Student: The target is a bacterial protein with a 4Fe-4S ferredoxin-type domain.

Its sequence: MSTEYGISFLKEKCIQCHGCEVACKSWRGVESGVRWRRVDNIWHGSYPMVTSASASIACMHCVEPACVEVCPEGAIEKRALDGIVVVDSDACSGCQVCLDACPFEVPQFGVDGKMQKCDLCISAIDMDSETPPCVATCPTKALLFGQMESEEKAGEERSMRSDRS

The starting binder, a 76-residue minibinder: SQFYYFRERAEYIKDRLEYAKKNYNREMLIFFLRVKIKEIKNIIRYLKRQLPDDDPLVLEYKRMLKIFRRELKELQ

Folding the sequences together gives this model.
């Protein structure tokens, strides 16, 4: 089966609790000042008819990741087996071009100056039997973890890009 | 409000320009400038539907567009 792992986000269910970003940070030991998953508030409309919505944003592990394409060191790889985008910290020069290439502005840089981001907990969970902590903590089931076909994943990417503008 | 978002966004884009000028080679700086010029143009179009042409926020983005275009022209 030609599917890839991903996390989809149902914005209508999000209550802006930030539990997903805290759970990721706490469970993965993410350093101060860095967030692999973040909740952004998005404003729509014009004053005074302004509404707000939330987006829980992390690496989408894109079907065609711009970060992989632009990395001058070849430090970012999309795994053929499961579609997970991973970073080789030793190869990363810290140039930050991936941040400017990412439509979701996901790449983060901590104290070592190397790129870090959500890795779908590939090094921390059994993908077949366990769920990432960001998904597990969501009280309204606004985040869904699983395998999806490329066209479905591309749809999630397009939806997330729309919400950011 | 949404205008607060665009004021913060302007500062971010300017900060990224300074980072890119210091740290990117020519090819990557050209890539950065093209991406940001497109974004700035889209923001200007959106803001002009909401604000008068002489609003400080509109003027700030127009000034940014001139700067980014000039930087790109100097590289080509």
């Amino acid at each position: 089966m030609s599917t890839e792992y991903g996390i989809s986000f149902l914005k209508e269910k999000c209550i802006q609790c930030h539990g997903c970003e805290v759970a990721c940070k706490s469970w993965r030991g993410v350093e101060s000042g860095v967030r692999w998953r973040r909740v952004d508030n998005i404003w729509h409309g014009s004053y005074p008819m302004v509404t707000s919505a939330s987006a829980s944003i992390a690496c989408m592990h894109c079907v065609e990741p711009a970060c992989v394409e632009v990395c001058p060191e070849g430090a970012i790889e999309k795994r053929a087996l499961d579609g997970i985008v991973v970073v080789d910290s030793d190869a990363c020069s810290g140039c930050q071009v991936c941040l400017d290439a990412c439509p979701f502005e996901v790449p983060q840089f901590g104290v070592d100056g190397k790129m870090q981001k959500c890795d779908l907990c590939i090094s921390a969970i059994d993908m077949d039997s366990e769920t990432p902590p960001c998904v597990a903590t969501c009280p309204t089931k606004a985040l869904l973890f699983g395998q999806m076909e490329s066209e479905e994943k591309a749809g999630e990417e397009r939806s997330m890009r729309s919400d950011r503008s | 409000s949404q205008f607060y978002y665009f004021r913060e966004r302007a500062e971010y884009i300017k900060d990224r320009l300074e980072y890119a000028k210091k740290n990117y080679n020519r090819e990557m700086l050209i890539f950065f400038l093209r991406v940001k010029i497109k974004e700035i143009k889209n923001i200007i179009r959106y803001l002009k539907r909401q604000l008068p042409d002489d609003d400080p926020l509109v003027l700030e983005y127009k000034r940014m567009l001139k700067i980014f275009r000039r930087e790109l022209k100097e590289l080509q």

What site does it cover?

Tutor: Mainly the target's C95 to E105, with V70 and the G45/S46 loop. The structures are models, and every effect on binding comes from a calculation rather than an experiment.

Student: Does Y24->V make the binder bind better?

Tutor: No, predicted binding stays about the same. The loop tyrosine lies against target Q96, V97 and D100, hydrogen-bonding to D100 and Q96's backbone. Valine instead touches target P139 in a different pose, so the tie says little about the original contacts. Y24 stays.

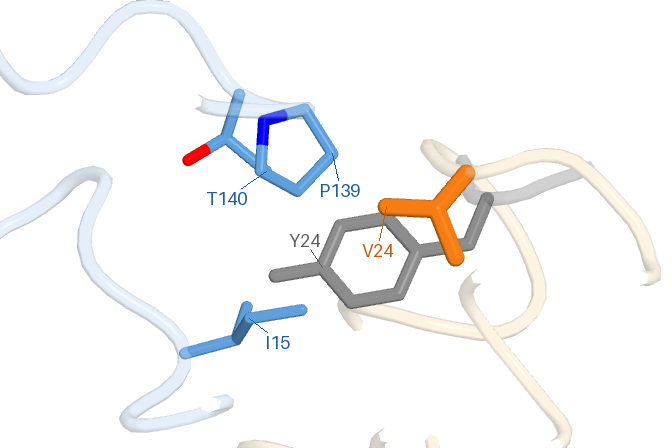
Y24->V near target I15, P139 and T140, with the old binder overlaid on the new pose, the old side chain gray, the new orange and target residues blue. In every panel, a dashed line is a polar contact in that particular model; the text goes by what most predictions agree on, which may be fewer bonds.

Student: Will the target be bound less tightly after Q2->E/R16->K/Q50->R?

Tutor: Yes, less tightly by prediction, with no reliable pose. Originally Q2 grazes the target's G45 loop, Q50 hydrogen-bonds to target S46, and R16, on helix 1, bonds to target Q96 and pairs with D100. Lysine keeps the charge but perhaps misses arginine's broad, hydrogen-bonding tip.

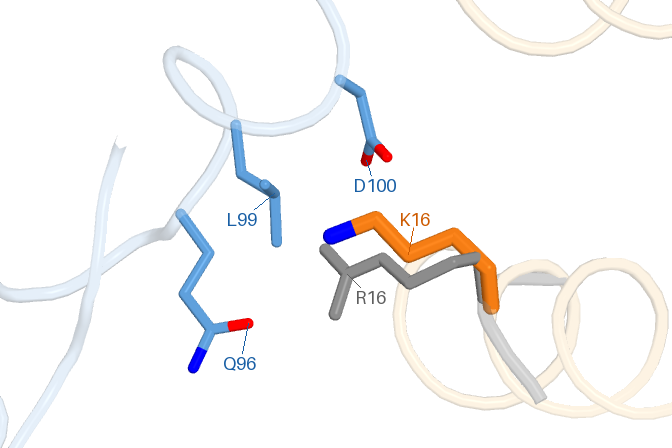
R16->K overlaid on the earlier pose, near target Q96, L99 and D100.

Student: Where does R9->F/R16->K/K36->H stand relative to the baseline?

Tutor: Behind it in predicted binding, again without a trustworthy pose. R9 gives up its salt bridge to target E105, and K36 its faint contact with D100 and E105. Losing positive charge beside these acids may hurt, but R16 changes too.

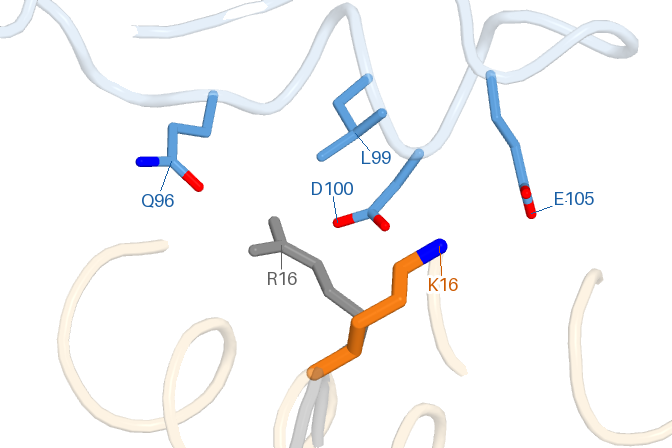
R16->K overlaid on the earlier pose, near target Q96, D100 and E105.

Student: Is Y12->F/R16->Q expected to increase affinity?

Tutor: No, a decrease is expected, and the pose is uncertain. Y12, resting against target E105, loses its hydroxyl, and neutral glutamine cannot form R16's salt bridge to D100. Either could matter.

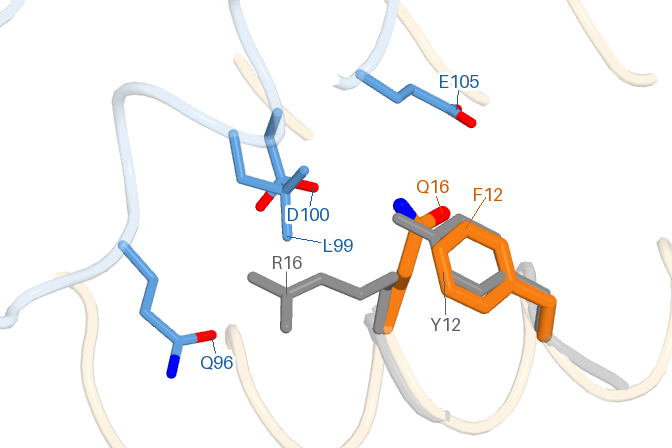
Y12->F/R16->Q overlaid on the earlier pose, near target Q96, D100 and E105.

Student: Should M28->Q be considered a gain-of-binding variant?

Tutor: Yes, it gains predicted binding and becomes the baseline. Both side chains reach from helix 2 to target V97, while binder Y46 trades a hydrogen bond to target G45's backbone for contact with V50. These contacts don't clearly explain the gain.

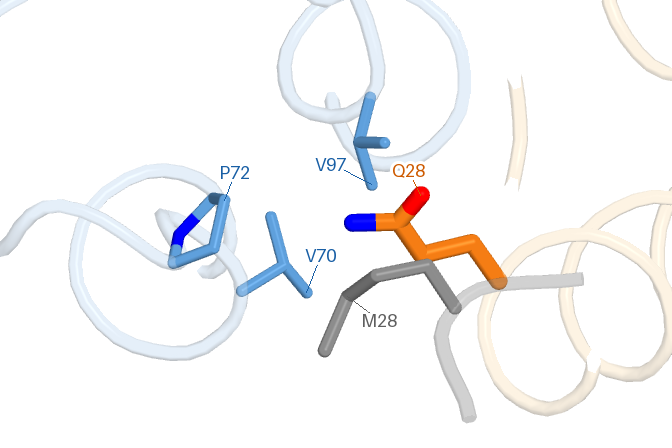
M28->Q near target V70, P72 and V97.

Student: How would Q2->R/E39->K/N42->E change engagement with the target?

Tutor: It greatly strengthens modelled engagement, giving a new baseline. R2 settles against target G45, position 39 switches its salt bridge from target R164 to E105, and E42 makes no lasting contact. Binder Y5, Y24 and K36 also gain contacts with target I42, V97 and D100, respectively. Lysine plausibly suits the acidic patch, but no replacement can be credited alone.

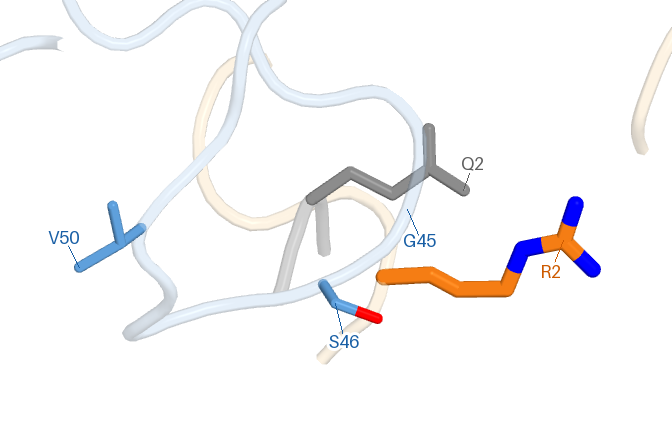
Q2->R near target G45, S46 and V50.

Student: Does R2->H/R16->I/Y46->D improve binding?

Tutor: No, predicted binding is far worse, and no dependable pose emerges. Isoleucine cannot reproduce R16's polar bonds to target Q96 and D100. R2's contact with target G45 and Y46's hydrogen bond to H44 are also at stake.

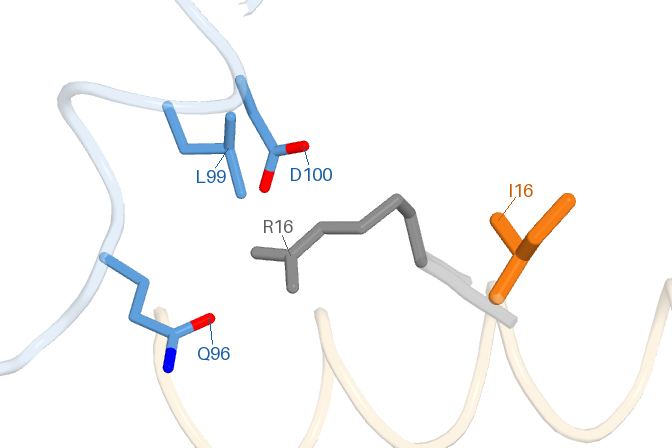
R16->I overlaid on the earlier pose, near target Q96, L99 and D100.

Student: Will the target be held less tightly after R9->M?

Tutor: Yes, less tightly in the model. Arginine, on helix 1, pairs with target E105, though it sits near the like-charged R164. Methionine only brushes E105, suggesting that a polar bond there is worth more than relief from repulsion.

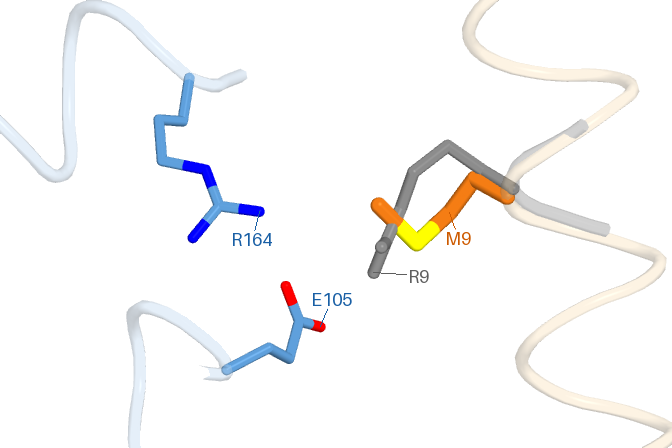
R9->M near target E105 and R164.

Student: Where does R9->N stand against the baseline?

Tutor: Far behind in predicted binding. Asparagine is polar but probably too short for target E105, and makes no steady contact. Binder Y5 also loses target I42, and K39 comes near the like-charged R164.

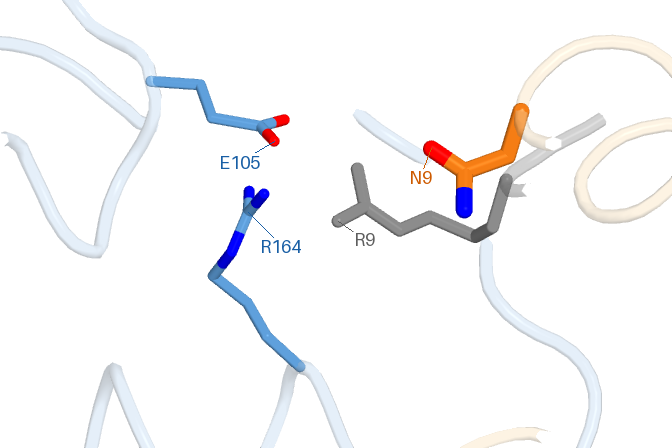
R9->N near target E105 and R164.

Student: Is R16->M/F32->L/K36->Y expected to raise affinity?

Tutor: No, a large decrease is expected, with no credible pose. All three original residues touch target D100, R16 and K36 through salt bridges. The neutral replacements probably leave that acid poorly partnered.

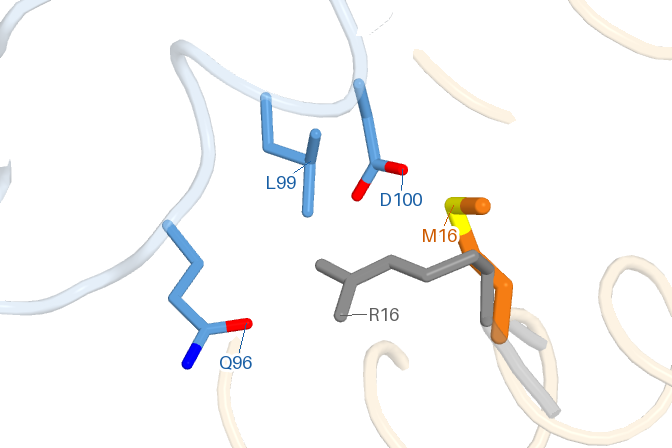
R16->M overlaid on the earlier pose, near target Q96, L99 and D100.

Student: Does Y46->T count as a gain-of-binding variant?

Tutor: Yes, it gains computed binding and is the new baseline. This helix 2 position exchanges a hydrogen bond to target H44 for contact with S165, the last residue of the target sequence. A small polar side chain may fit better there.

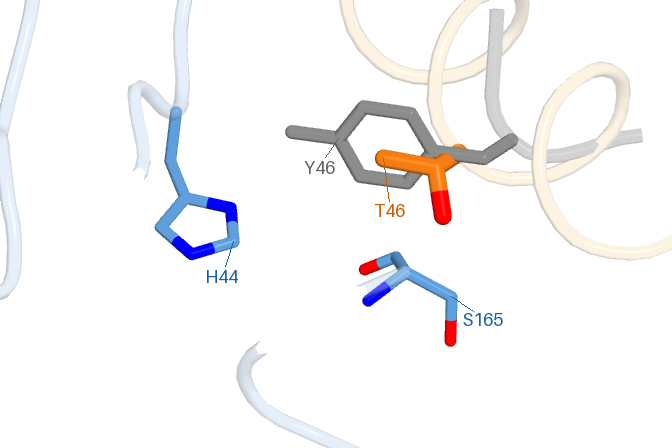
Y46->T near target H44 and S165.

Student: How would D15->Y/T46->F change engagement?

Tutor: It weakens predicted engagement. Position 15 has no stable target contact either way, while phenylalanine leaves target S165 for V50. Binder Y5 loses a hydrogen bond to R164's backbone, and Y12 loses E105. Bulk at 46 is a plausible cause, though not isolated.

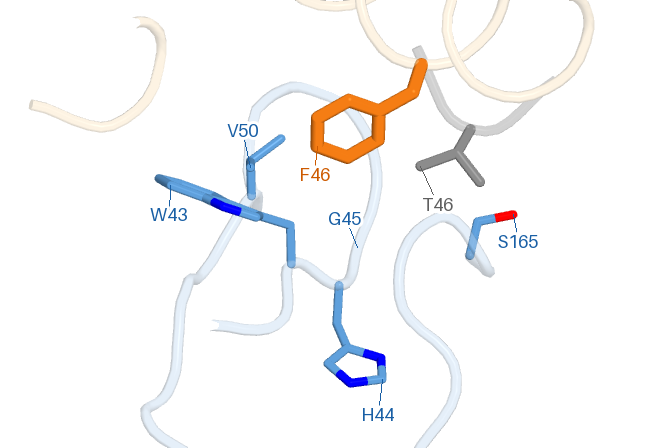
T46->F near target H44, V50 and S165.

Student: Does F6->W make it bind better?

Tutor: No, modelled binding is about unchanged. Phenylalanine, on helix 1, skims target W43, and tryptophan also skims R164 and S165. Such light contact apparently adds little, and F6 stays.

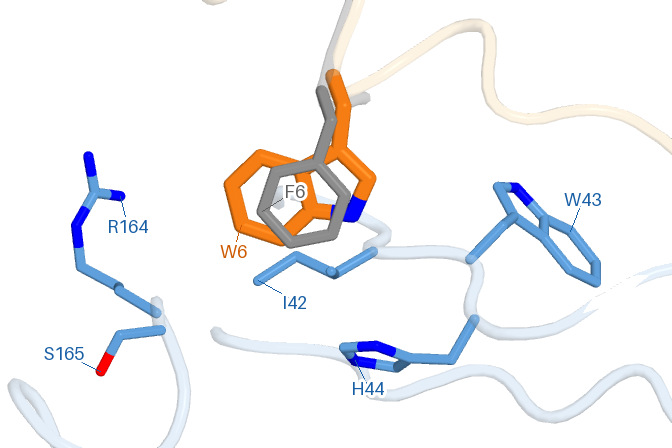
F6->W near target W43, R164 and S165.

Student: Will binding be looser after Q28->N?

Tutor: Yes, much looser by prediction. Both residues touch target V97, so the contacts don't explain it. Asparagine is shorter than both glutamine and methionine, so reach may matter.

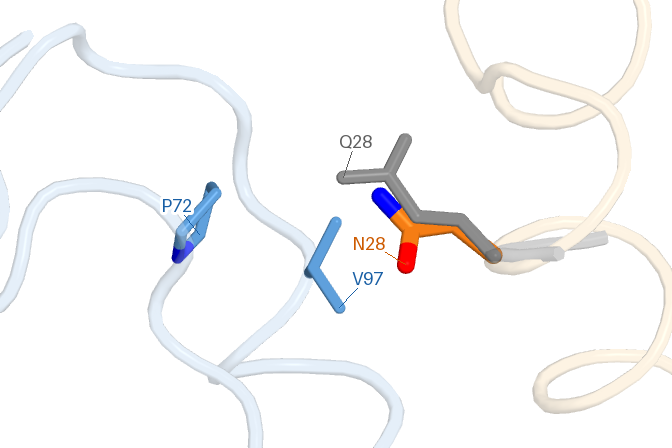
Q28->N near target P72 and V97.

Student: Where does R9->H/L33->Y stand?

Tutor: Ahead in predicted binding, so it becomes the baseline. Histidine hydrogen-bonds to target E105, possibly keeping a polar link without arginine's repulsion from R164. Position 33 has no lasting target contact but could act indirectly. Binder F6 and I43 gain target S165, while Y5 loses its bond to R164's backbone.

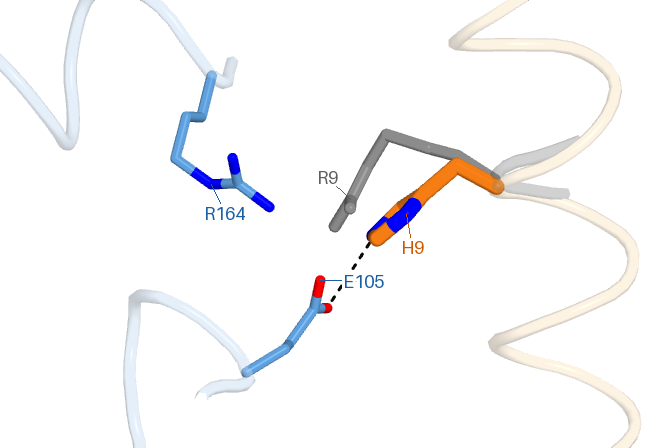
R9->H near target E105 and R164.

Student: Is E42->D/T46->V/Q50->H expected to increase affinity?

Tutor: No, a large decrease is expected. Binder E42 hydrogen-bonds to target S165 and T46 to its backbone. The shorter aspartate only grazes it, and valine touches it but lacks the hydroxyl. F6 and I43 lose S165 too, while position 50 shifts from brushing target G45 to touching H44. The loosened hold on S165 is the likeliest cause.

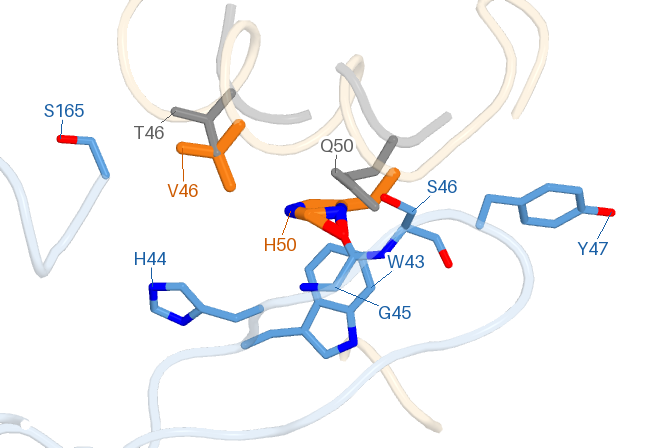
T46->V/Q50->H near target H44, G45 and S165.

Student: Which design is best overall?

Tutor: The one carrying Q2->R/R9->H/M28->Q/L33->Y/E39->K/N42->E/Y46->T. Its predicted binding is far better than the start's, with a confidently modelled interface.

Its sequence: SRFYYFREHAEYIKDRLEYAKKNYNREQLIFFYRVKIKKIKEIIRTLKRQLPDDDPLVLEYKRMLKIFRRELKELQ

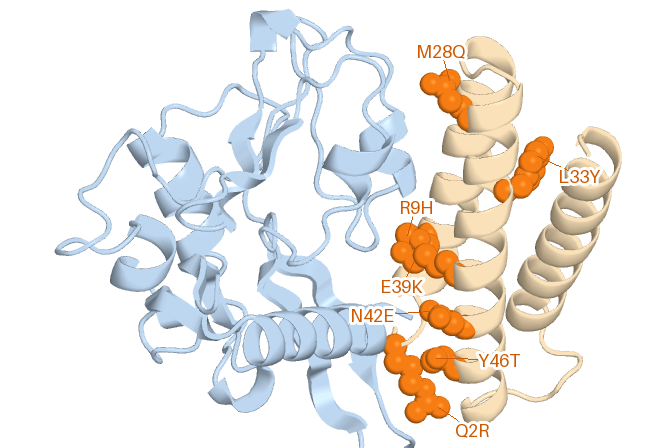
The final complex, with the target pale blue, the binder pale orange and side chains differing from the start as orange spheres.

Student: What does this target want from a binder?

Tutor: The predictions favor positive and hydrogen-bonding partners for its acids: binder R16 and K36 at D100, and K39 and H9 at E105. Every variant replacing R16 fares worse, though each carries other replacements too.

Around these, the model places binder aromatics: Y12 against target E105, Y19 and Y24 along C95 to V97, F31 against V70 and A101, and F32 against D100. Beside target V97, the predictions prefer glutamine at 28. At target S165, they favor E42 and a small hydroxyl-bearing residue at 46.

They argue against methionine or asparagine at 9, asparagine at 28 and large rings at 46, and, less directly, against removing the positive charges around target D100 or the hydrogen bonds to S165.